# Mutating a nanobody against phosphinothricin N-acetyltransferase

The surface covered by the nanobody combined helix faces, strand edges and the C-terminal tail of bacterial phosphinothricin N-acetyltransferase. No binding was measured; all structures and effects described here came from a predictive model.

Target sequence: MSDAIRLATVNDAAAICHIYNHYVLNTVISFEMEAVSADEMALRIEETLQQFPWLVYEADGRILGYAYASKWKVRKAYQHSVEGSVYLGQDSGGKGLGTLLYKALIAELAKQSVHAVLGGIVLPNPGSVALHEKLGFVKVAHLPQIGKKFDQWLDVGYWQLILQADETLTPSA

Starting nanobody (VHH): DVQLQESGGGLVQAGGSLRLSCAASGSLLDMSQVGWWRQAPGKEREFVARILLSDIIFLADSVKGRFTISIDSAENTLALQMNRLKPEDTAVYYCFAYRRSLYWGQGTQVTVSS

The two are predicted to dock like this:
Amino acid sequence: MSDAIRLATVNDAAAICHIYNHYVLNTVISFEMEAVSADEMALRIEETLQQFPWLVYEADGRILGYAYASKWKVRKAYQHSVEGSVYLGQDSGGKGLGTLLYKALIAELAKQSVHAVLGGIVLPNPGSVALHEKLGFVKVAHLPQIGKKFDQWLDVGYWQLILQADETLTPSA
Amino acid sequence: DVQLQESGGGLVQAGGSLRLSCAASGSLLDMSQVGWWRQAPGKEREFVARILLSDIIFLADSVKGRFTISIDSAENTLALQMNRLKPEDTAVYYCFAYRRSLYWGQGTQVTVSS
Repeated sequence: MSDAIRLATVNDAAAICHIYNHYVLNTVISFEMEAVSADEMALRIEETLQQFPWLVYEADGRILGYAYASKWKVRKAYQHSVEGSVYLGQDSGGKGLGTLLYKALIAELAKQSVHAVLGGIVLPNPGSVALHEKLGFVKVAHLPQIGKKFDQWLDVGYWQLILQADETLTPSA
Repeated sequence: DVQLQESGGGLVQAGGSLRLSCAASGSLLDMSQVGWWRQAPGKEREFVARILLSDIIFLADSVKGRFTISIDSAENTLALQMNRLKPEDTAVYYCFAYRRSLYWGQGTQVTVSS
């Protein structure tokens, strides 16, 4: 069976939860504090798909990872900015799937009126930093001690990719 | 800073072809976007083609099926192959590159006679 990246459906919620809840319960990579039910994940998938892509990597009937975009902030001036998220199943690392998923997400976002993609990374995370920088993101912020999990204060860095160059684009310092 | 220099422009009859090239002083593969805009006399600049992340290609509707964009990594040049040219393709063609800053070439004139 050939490997495929496809849009998620609500029927993928249980598999997506299985991947996500590992990060929720055992890592600082997600700032979520409690496991997410399959019913709640199905609602998140359905809501996201009304506006932005949610992609899964499926091989041999199994979901190996996923990527999605979400609104950056609610005020209307931010409407062209999104946050990208990529999660891989535990046995799926080292196969380039993160690059494939994130690149597919970026291609879909570039078809829409999306101008900027942000990735928030709990630091340190050399793997996620390398993935973002390989895909042309550049670090734009470091927020010291912005979150707390497992009784530890945690830093978040932000990496940004601009999807559409045009003559109104302001160069960053 | 990246410097960009276009070449390959000129005069061609309608239906003909031209290949534009853009040489860069810095690595084009390190840019998140590279591409071409054009400007006809008395008109605003118009998007033509771009490559996002070295292999995701976007073309303006007016040039789809006629123009092809590519990077030659060995020569570090950006190419625009223009086929079945029309008089409305007459313009100055500018290459650009972006990662943290937006860099433009000085442009090359393409003139398509009817």

Residues were numbered sequentially along each chain, without an antibody numbering scheme. At the start, the binder's CDR2 lay against the target's helical residues K103, I106, A107 and A110. CDR1 met the target backbone around L163, and CDR3 reached V138, I162 and the tail. Each step mutated the current lead, initially the starting design, and was compared with it.

## Step 1: L52P and F96Y

L52P with F96Y: a far worse predicted binder. The binder's L52 (CDR2) had grazed the target's I106, A110, I162 and L163, and F96 (CDR3) had grazed A165. The variant could not be placed reliably. Proline restricts the backbone and tyrosine adds a hydroxyl, but neither could be blamed separately. Both were dropped.

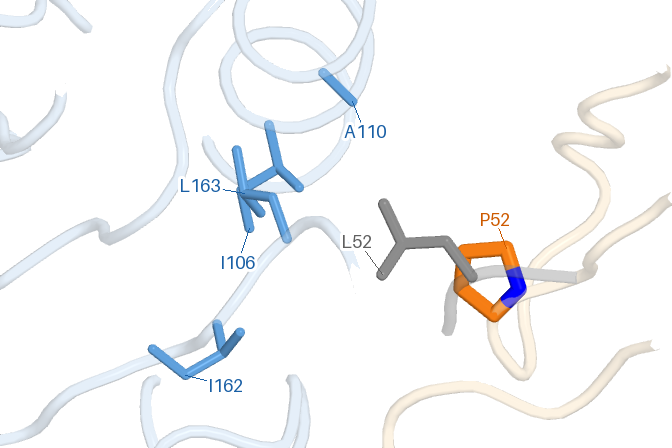
L52P overlaid on the earlier design's pose near target I106, A110, I162 and L163, with the old side chain gray, the new one orange and target residues blue. Throughout, dashed lines are the polar contacts of just the one model drawn; the description keeps to bonds found in a majority of the models.

## Step 2: S32K and Y98L

The S32K/Y98L variant's engagement with the target likely faded sharply. The binder's S32 (CDR1) had only brushed the target's G136 and L161, whereas Y98 (CDR3) had rested on I162, A165 and L169. No dependable pose emerged to show whether the added charge or the lost ring mattered more. Neither mutation was kept.

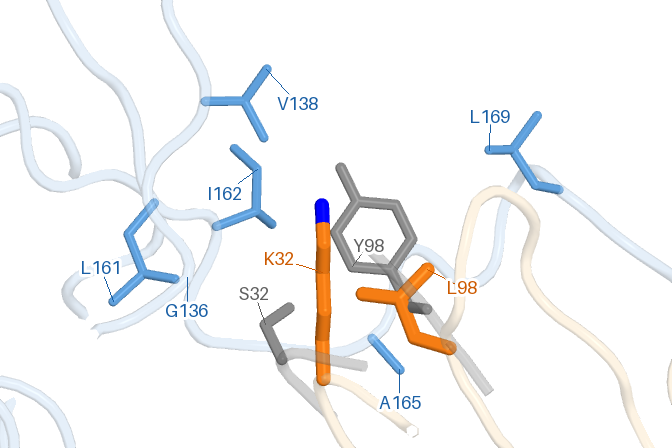
Y98L and S32K with target G136, V138, L161, I162, A165 and L169.

## Step 3: D55E and R100I

One would expect the D55E/R100I variant to bind more weakly than the current lead. The binder's D55 (CDR2) had formed a salt bridge with the target's K103, and R100 (CDR3) had leaned on V138. The variant's placement was uncertain, so the effects of the longer acid and the branched hydrophobe remained unresolved. The starting design stayed.

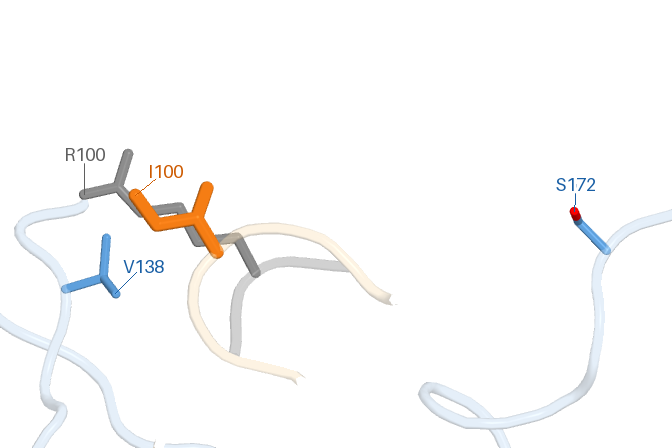
R100I with target V138 and S172.

## Step 4: Q33L and I56L

Q33L with I56L: a better predicted binder. The binder's Q33 (CDR1) had hydrogen-bonded to the target backbone at I162, L163 and A165. Leucine instead made nonpolar contact with I162, L163 and Q164. In CDR2, L56 touched the target's K103 and A107 just as isoleucine had, and the binder's R99 newly met G136. The contacts changed more at position 33, but neither mutation was tested alone. Both entered the current lead.

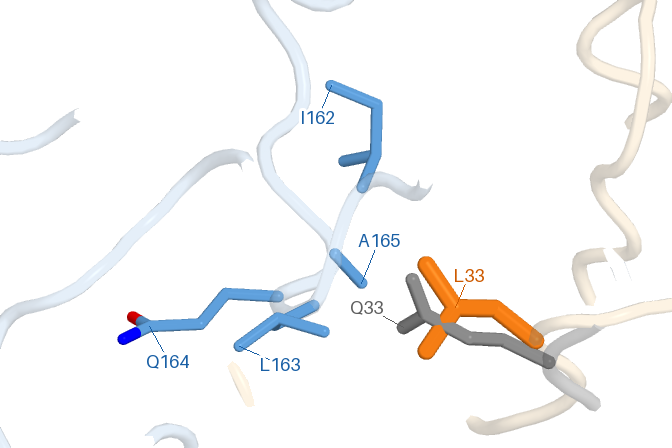
Q33L with target I162, L163, Q164 and A165.

## Step 5: L33G

The L33G variant's hold on the target likely weakened greatly. Glycine lost leucine's contacts with the target's I162, L163 and Q164 and made no lasting ones of its own. The binder's S32 and Y98 gained hydrogen bonds to the target backbone, but these apparently could not replace a side chain filling this space. L33 was retained.

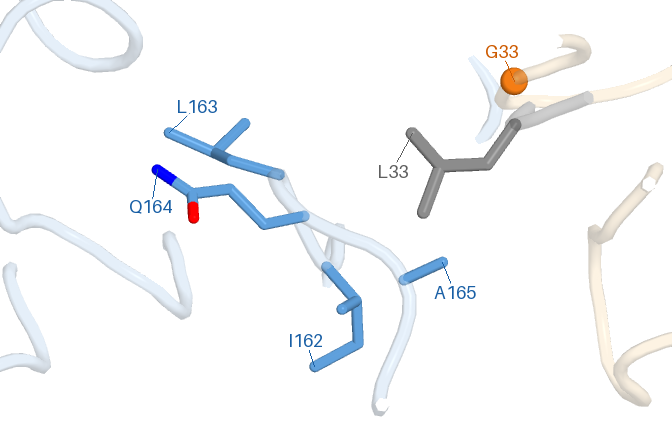
L33G with target I162, L163, Q164 and A165.

## Step 6: Y98R

The Y98R variant would be expected to bind more tightly than the current lead. In CDR3, tyrosine had lain against the target's I162 and L169. Arginine kept the I162 contact, hydrogen-bonded to the Q164 backbone and formed a salt bridge with E167. Its long stem and charged tip seemed to suit a site with both nonpolar and acidic partners.

Elsewhere, the binder's F58 and L102 gained contacts with K111 and A165, respectively, while R99 lost E133 and G136 and R50 stopped resting against Q164. Y98R was carried forward.

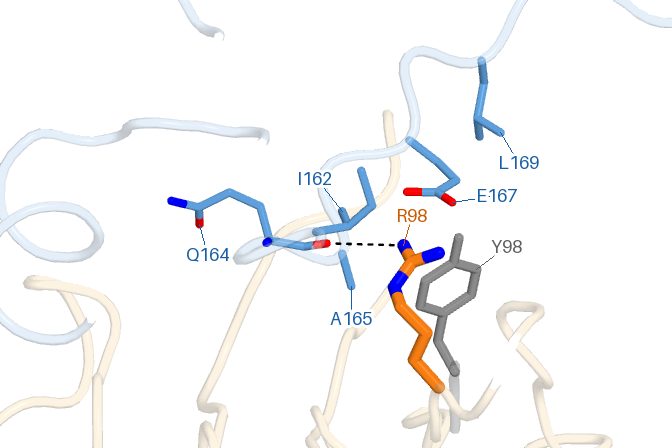
Y98R with target I162, Q164, A165, E167 and L169.

## Step 7: L33Y

L33Y: a much poorer binder in the prediction. In the current lead, this CDR1 leucine sat against the target's L163, Q164 and A165. With tyrosine, the model found no trustworthy arrangement. The ring may have been too bulky so near the target backbone, though no contacts were available to confirm this. The mutation was discarded.

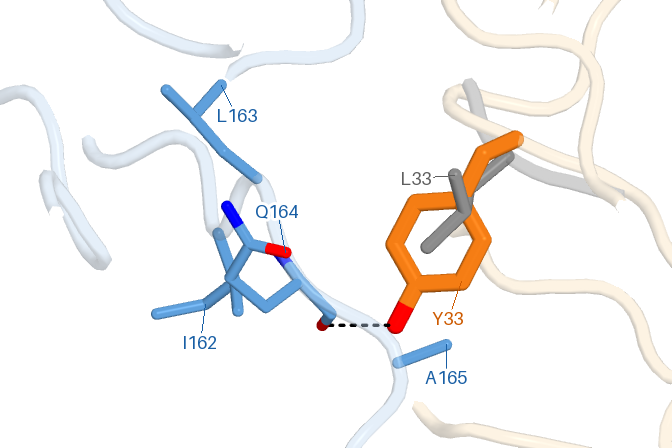
L33Y with target I162, L163, Q164 and A165.

## Step 8: R100L

The R100L variant's engagement with the target likely intensified. This CDR3 arginine had touched only the target's V138, while leucine covered V138, Q160 and I162. The binder's R99 also reached V138, and framework W104 met L169. Leucine plausibly fitted this largely nonpolar strand surface better than a long, charged side chain. Its isomer isoleucine, tried only alongside D55E, could not be judged on its own. R100L joined the current lead.

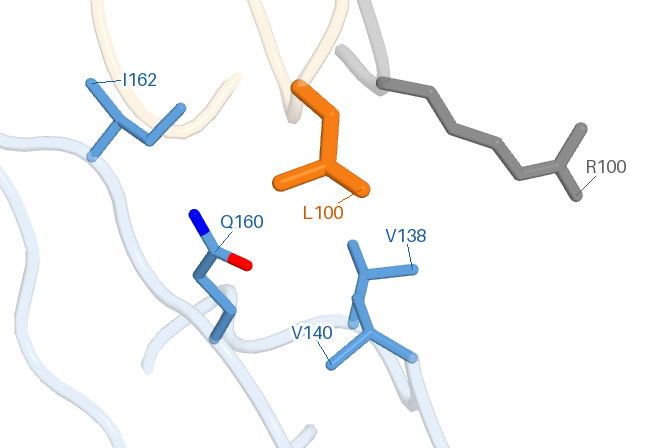
R100L with target V138, V140, Q160 and I162, the old binder overlaid on the new pose.

## Step 9: R98K

One would expect R98K to bind far more weakly than the current lead. Lysine kept the positive charge and the contact with the target's I162, but lost the Q164 backbone hydrogen bond and the E167 salt bridge. The binder's L100 also lost Q160 and I162, although L33 gained L163. Charge alone seemed insufficient, probably because arginine reaches further and donates hydrogen bonds in more directions. R98 stayed.

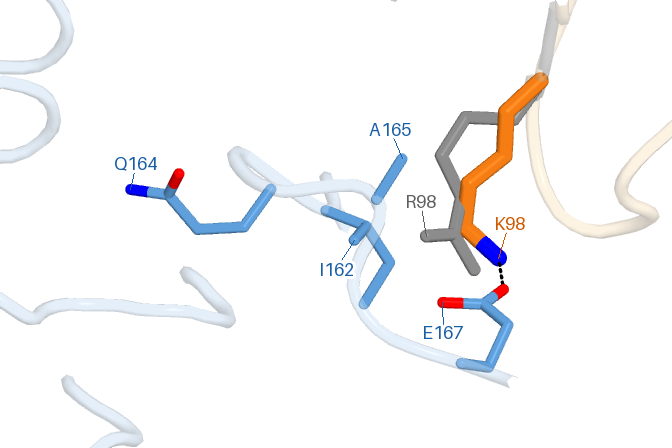
R98K with target I162, Q164, A165 and E167.

## Step 10: L33I

L33I: a weaker predicted binder. Leucine had contacted the target's Q164 and A165, and isoleucine shifted to L163 and Q164. The binder's R50 lost its hydrogen bond to the A110 backbone, and both R98 and L102 lost their interactions with E167. Branching closer to the backbone may have displaced the target's tail despite the unchanged side-chain size. Leucine was kept.

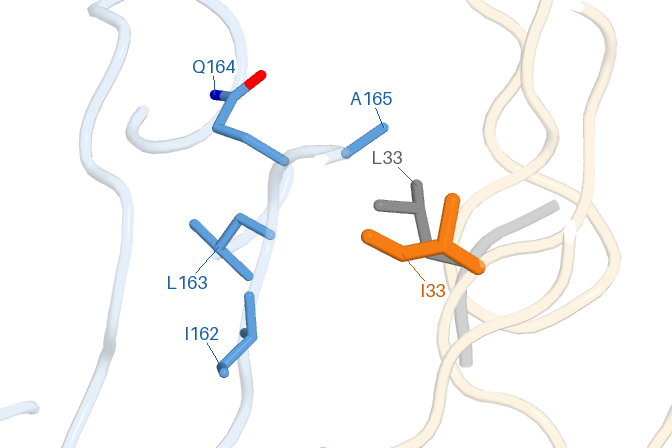
L33I with target I162, L163, Q164 and A165.

## Step 11: L100Y

The L100Y variant's grip on the target likely loosened. Tyrosine reached only the target's V138, giving up Q160 and I162. The binder's R99 lost V138, and R50 lost its bond to the A110 backbone. Like arginine before it, the larger residue covered less of the patch, suggesting that fit mattered more than bulk. The current lead was unchanged.

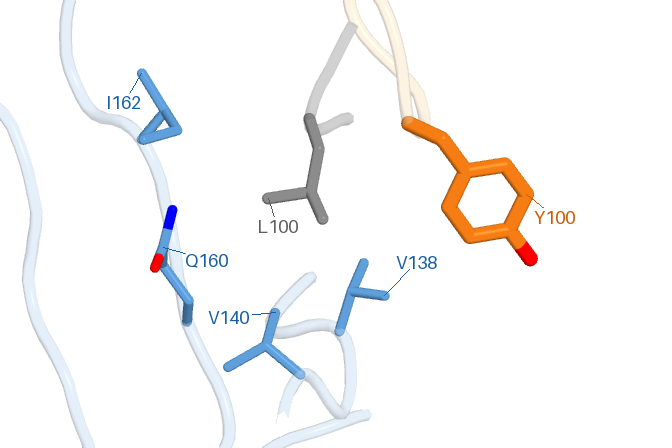
L100Y with target V138, V140, Q160 and I162.

## Step 12: D55H

Weaker binding than the current lead would be expected of D55H. Histidine still touched the target's K103 but, lacking a negative charge, could not form aspartate's salt bridge. The neighboring CDR2 residues L53 and L56 also lost contact with K103. The aspartate may therefore have held the lysine where those leucines could rest against it. D55 remained.

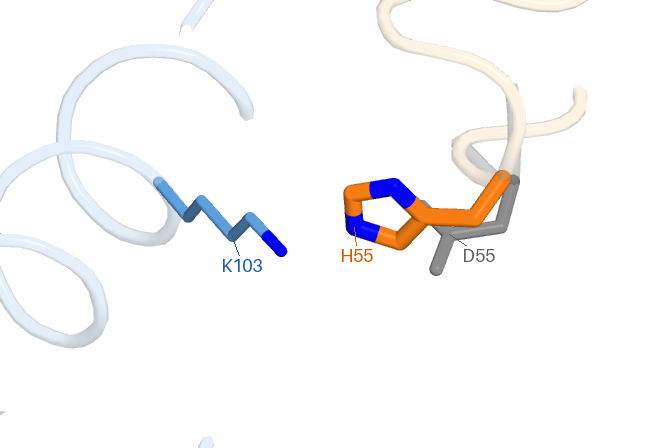
D55H with target K103.

## Step 13: L102N

L102N: a much worse binder, as modelled. This CDR3 leucine had lain against the target's A165 and E167, whereas asparagine merely skimmed L169. The binder's W37 gained E167, but L33 lost A165, R45 lost L169 and R50 lost its hydrogen bond to Q164. A polar amide apparently supported the tail less well than a hydrophobic side chain. The mutation was dropped.

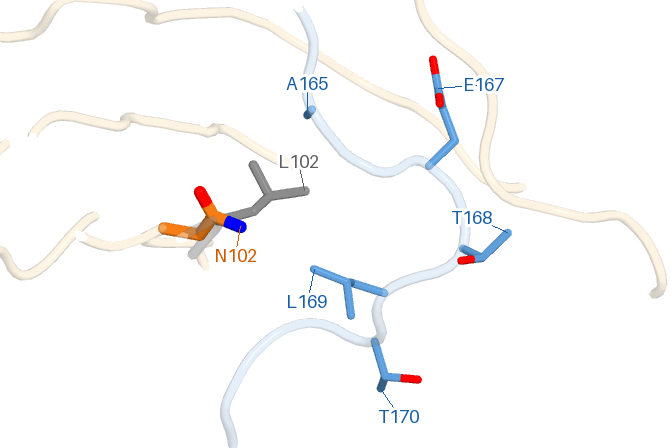
L102N with target A165, E167, T168, L169 and T170.

## Step 14: L53P and Y103W

The L53P/Y103W variant's engagement with the target likely fell steeply. The binder's L53 (CDR2) had nestled among the target's K103, I106, L135 and L161, while proline only grazed K134, L135 and G136. The D55 salt bridge and some tail contacts disappeared, despite gains by the binder's S32, L33 and L56. Binder position 103 (CDR3) made no persistent contact as either residue. This pointed toward the proline, without isolating it. Neither mutation was kept.

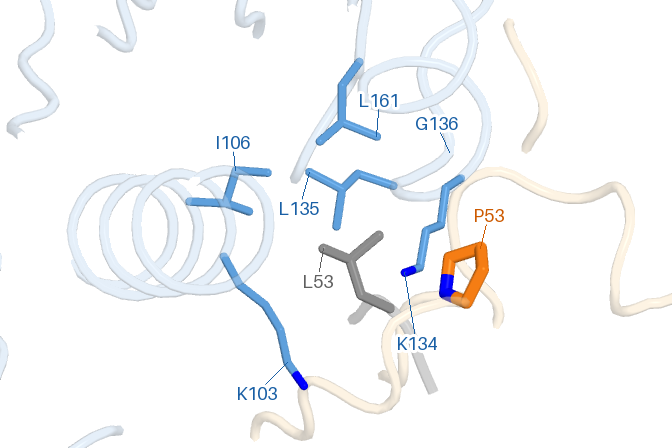
L53P with target K103, I106, K134, L135, G136 and L161.

## Step 15: L52V and L102P

One would expect L52V with L102P to bind less tightly than the current lead. The binder's L52 had by now settled against the target's I106 and L163, which the shorter valine hardly reached. Proline at 102 gave up A165 and E167. The binder's S32 gained contacts with L161 and I162, but R50 lost hydrogen bonds to L163 and Q164, and W104 lost L169. Either mutation could have contributed, and both were discarded.

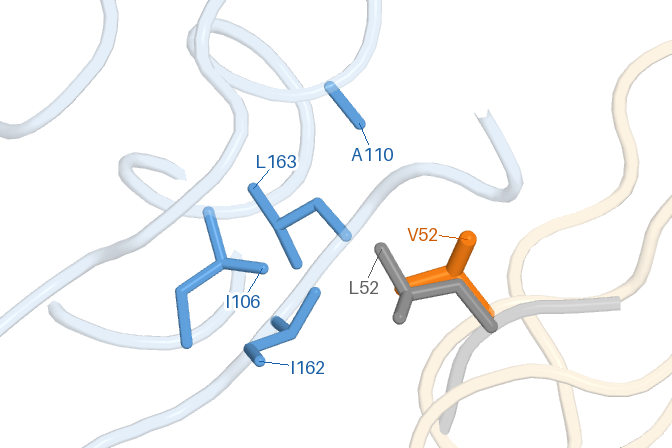
L52V with target I106, A110, I162 and L163.

## Step 16: F96M

F96M: a poorer predicted binder. Methionine touched the target's A165 as phenylalanine had, so the direct contact did not explain the result. Elsewhere, the binder's R45 and W104 lost L169, and R50 lost its bond to the A110 backbone. The rigid ring may have helped organize the surrounding binder surface. F96 was retained.

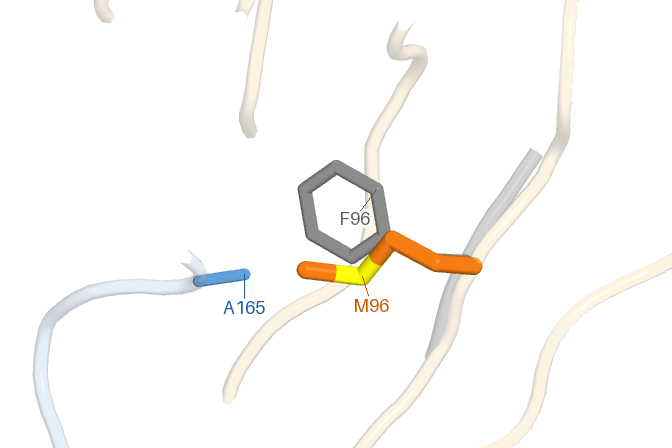
F96M with target A165.

## The final design

The best design overall was the lead from step 8, carrying Q33L, I56L, Y98R and R100L. It was predicted to bind far better than the starting nanobody, with a confidently modelled interface.

Final sequence: DVQLQESGGGLVQAGGSLRLSCAASGSLLDMSLVGWWRQAPGKEREFVARILLSDLIFLADSVKGRFTISIDSAENTLALQMNRLKPEDTAVYYCFARRLSLYWGQGTQVTVSS

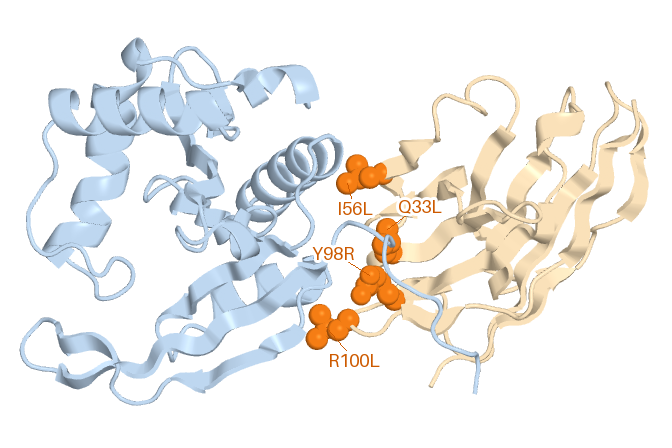
The final complex, with the target pale blue, the binder pale orange and side chains differing from the start as orange spheres.

## What this target wanted from a binder

On the helical side, the predictions favored an acid at binder position 55, paired with the target's K103. Hydrophobic L52, L53, L56 and F58 covered the surface around I106, A107, A110 and L135. On the strands, they favored leucine at 100, spanning V138, Q160 and I162, over arginine or tyrosine.

Along the target's tail, they favored leucine at 33, phenylalanine at 96 and leucine at 102, all near A165. Position 98 did best with arginine, which reached both the Q164 backbone and E167. The binder's R50 hydrogen-bonded to A110, L163 and Q164, and framework W37, R45 and W104 also held the tail, though none of these was mutated.

The predictions disfavored removing, enlarging or rebranching the side chain at 33, losing the charge at 55, and placing asparagine at 102. Every variant with a new proline also fared worse, although each carried a second mutation. Even conservative swaps such as R98K, L33I and F96M weakened predicted binding, suggesting that shape and reach mattered as well as chemical class.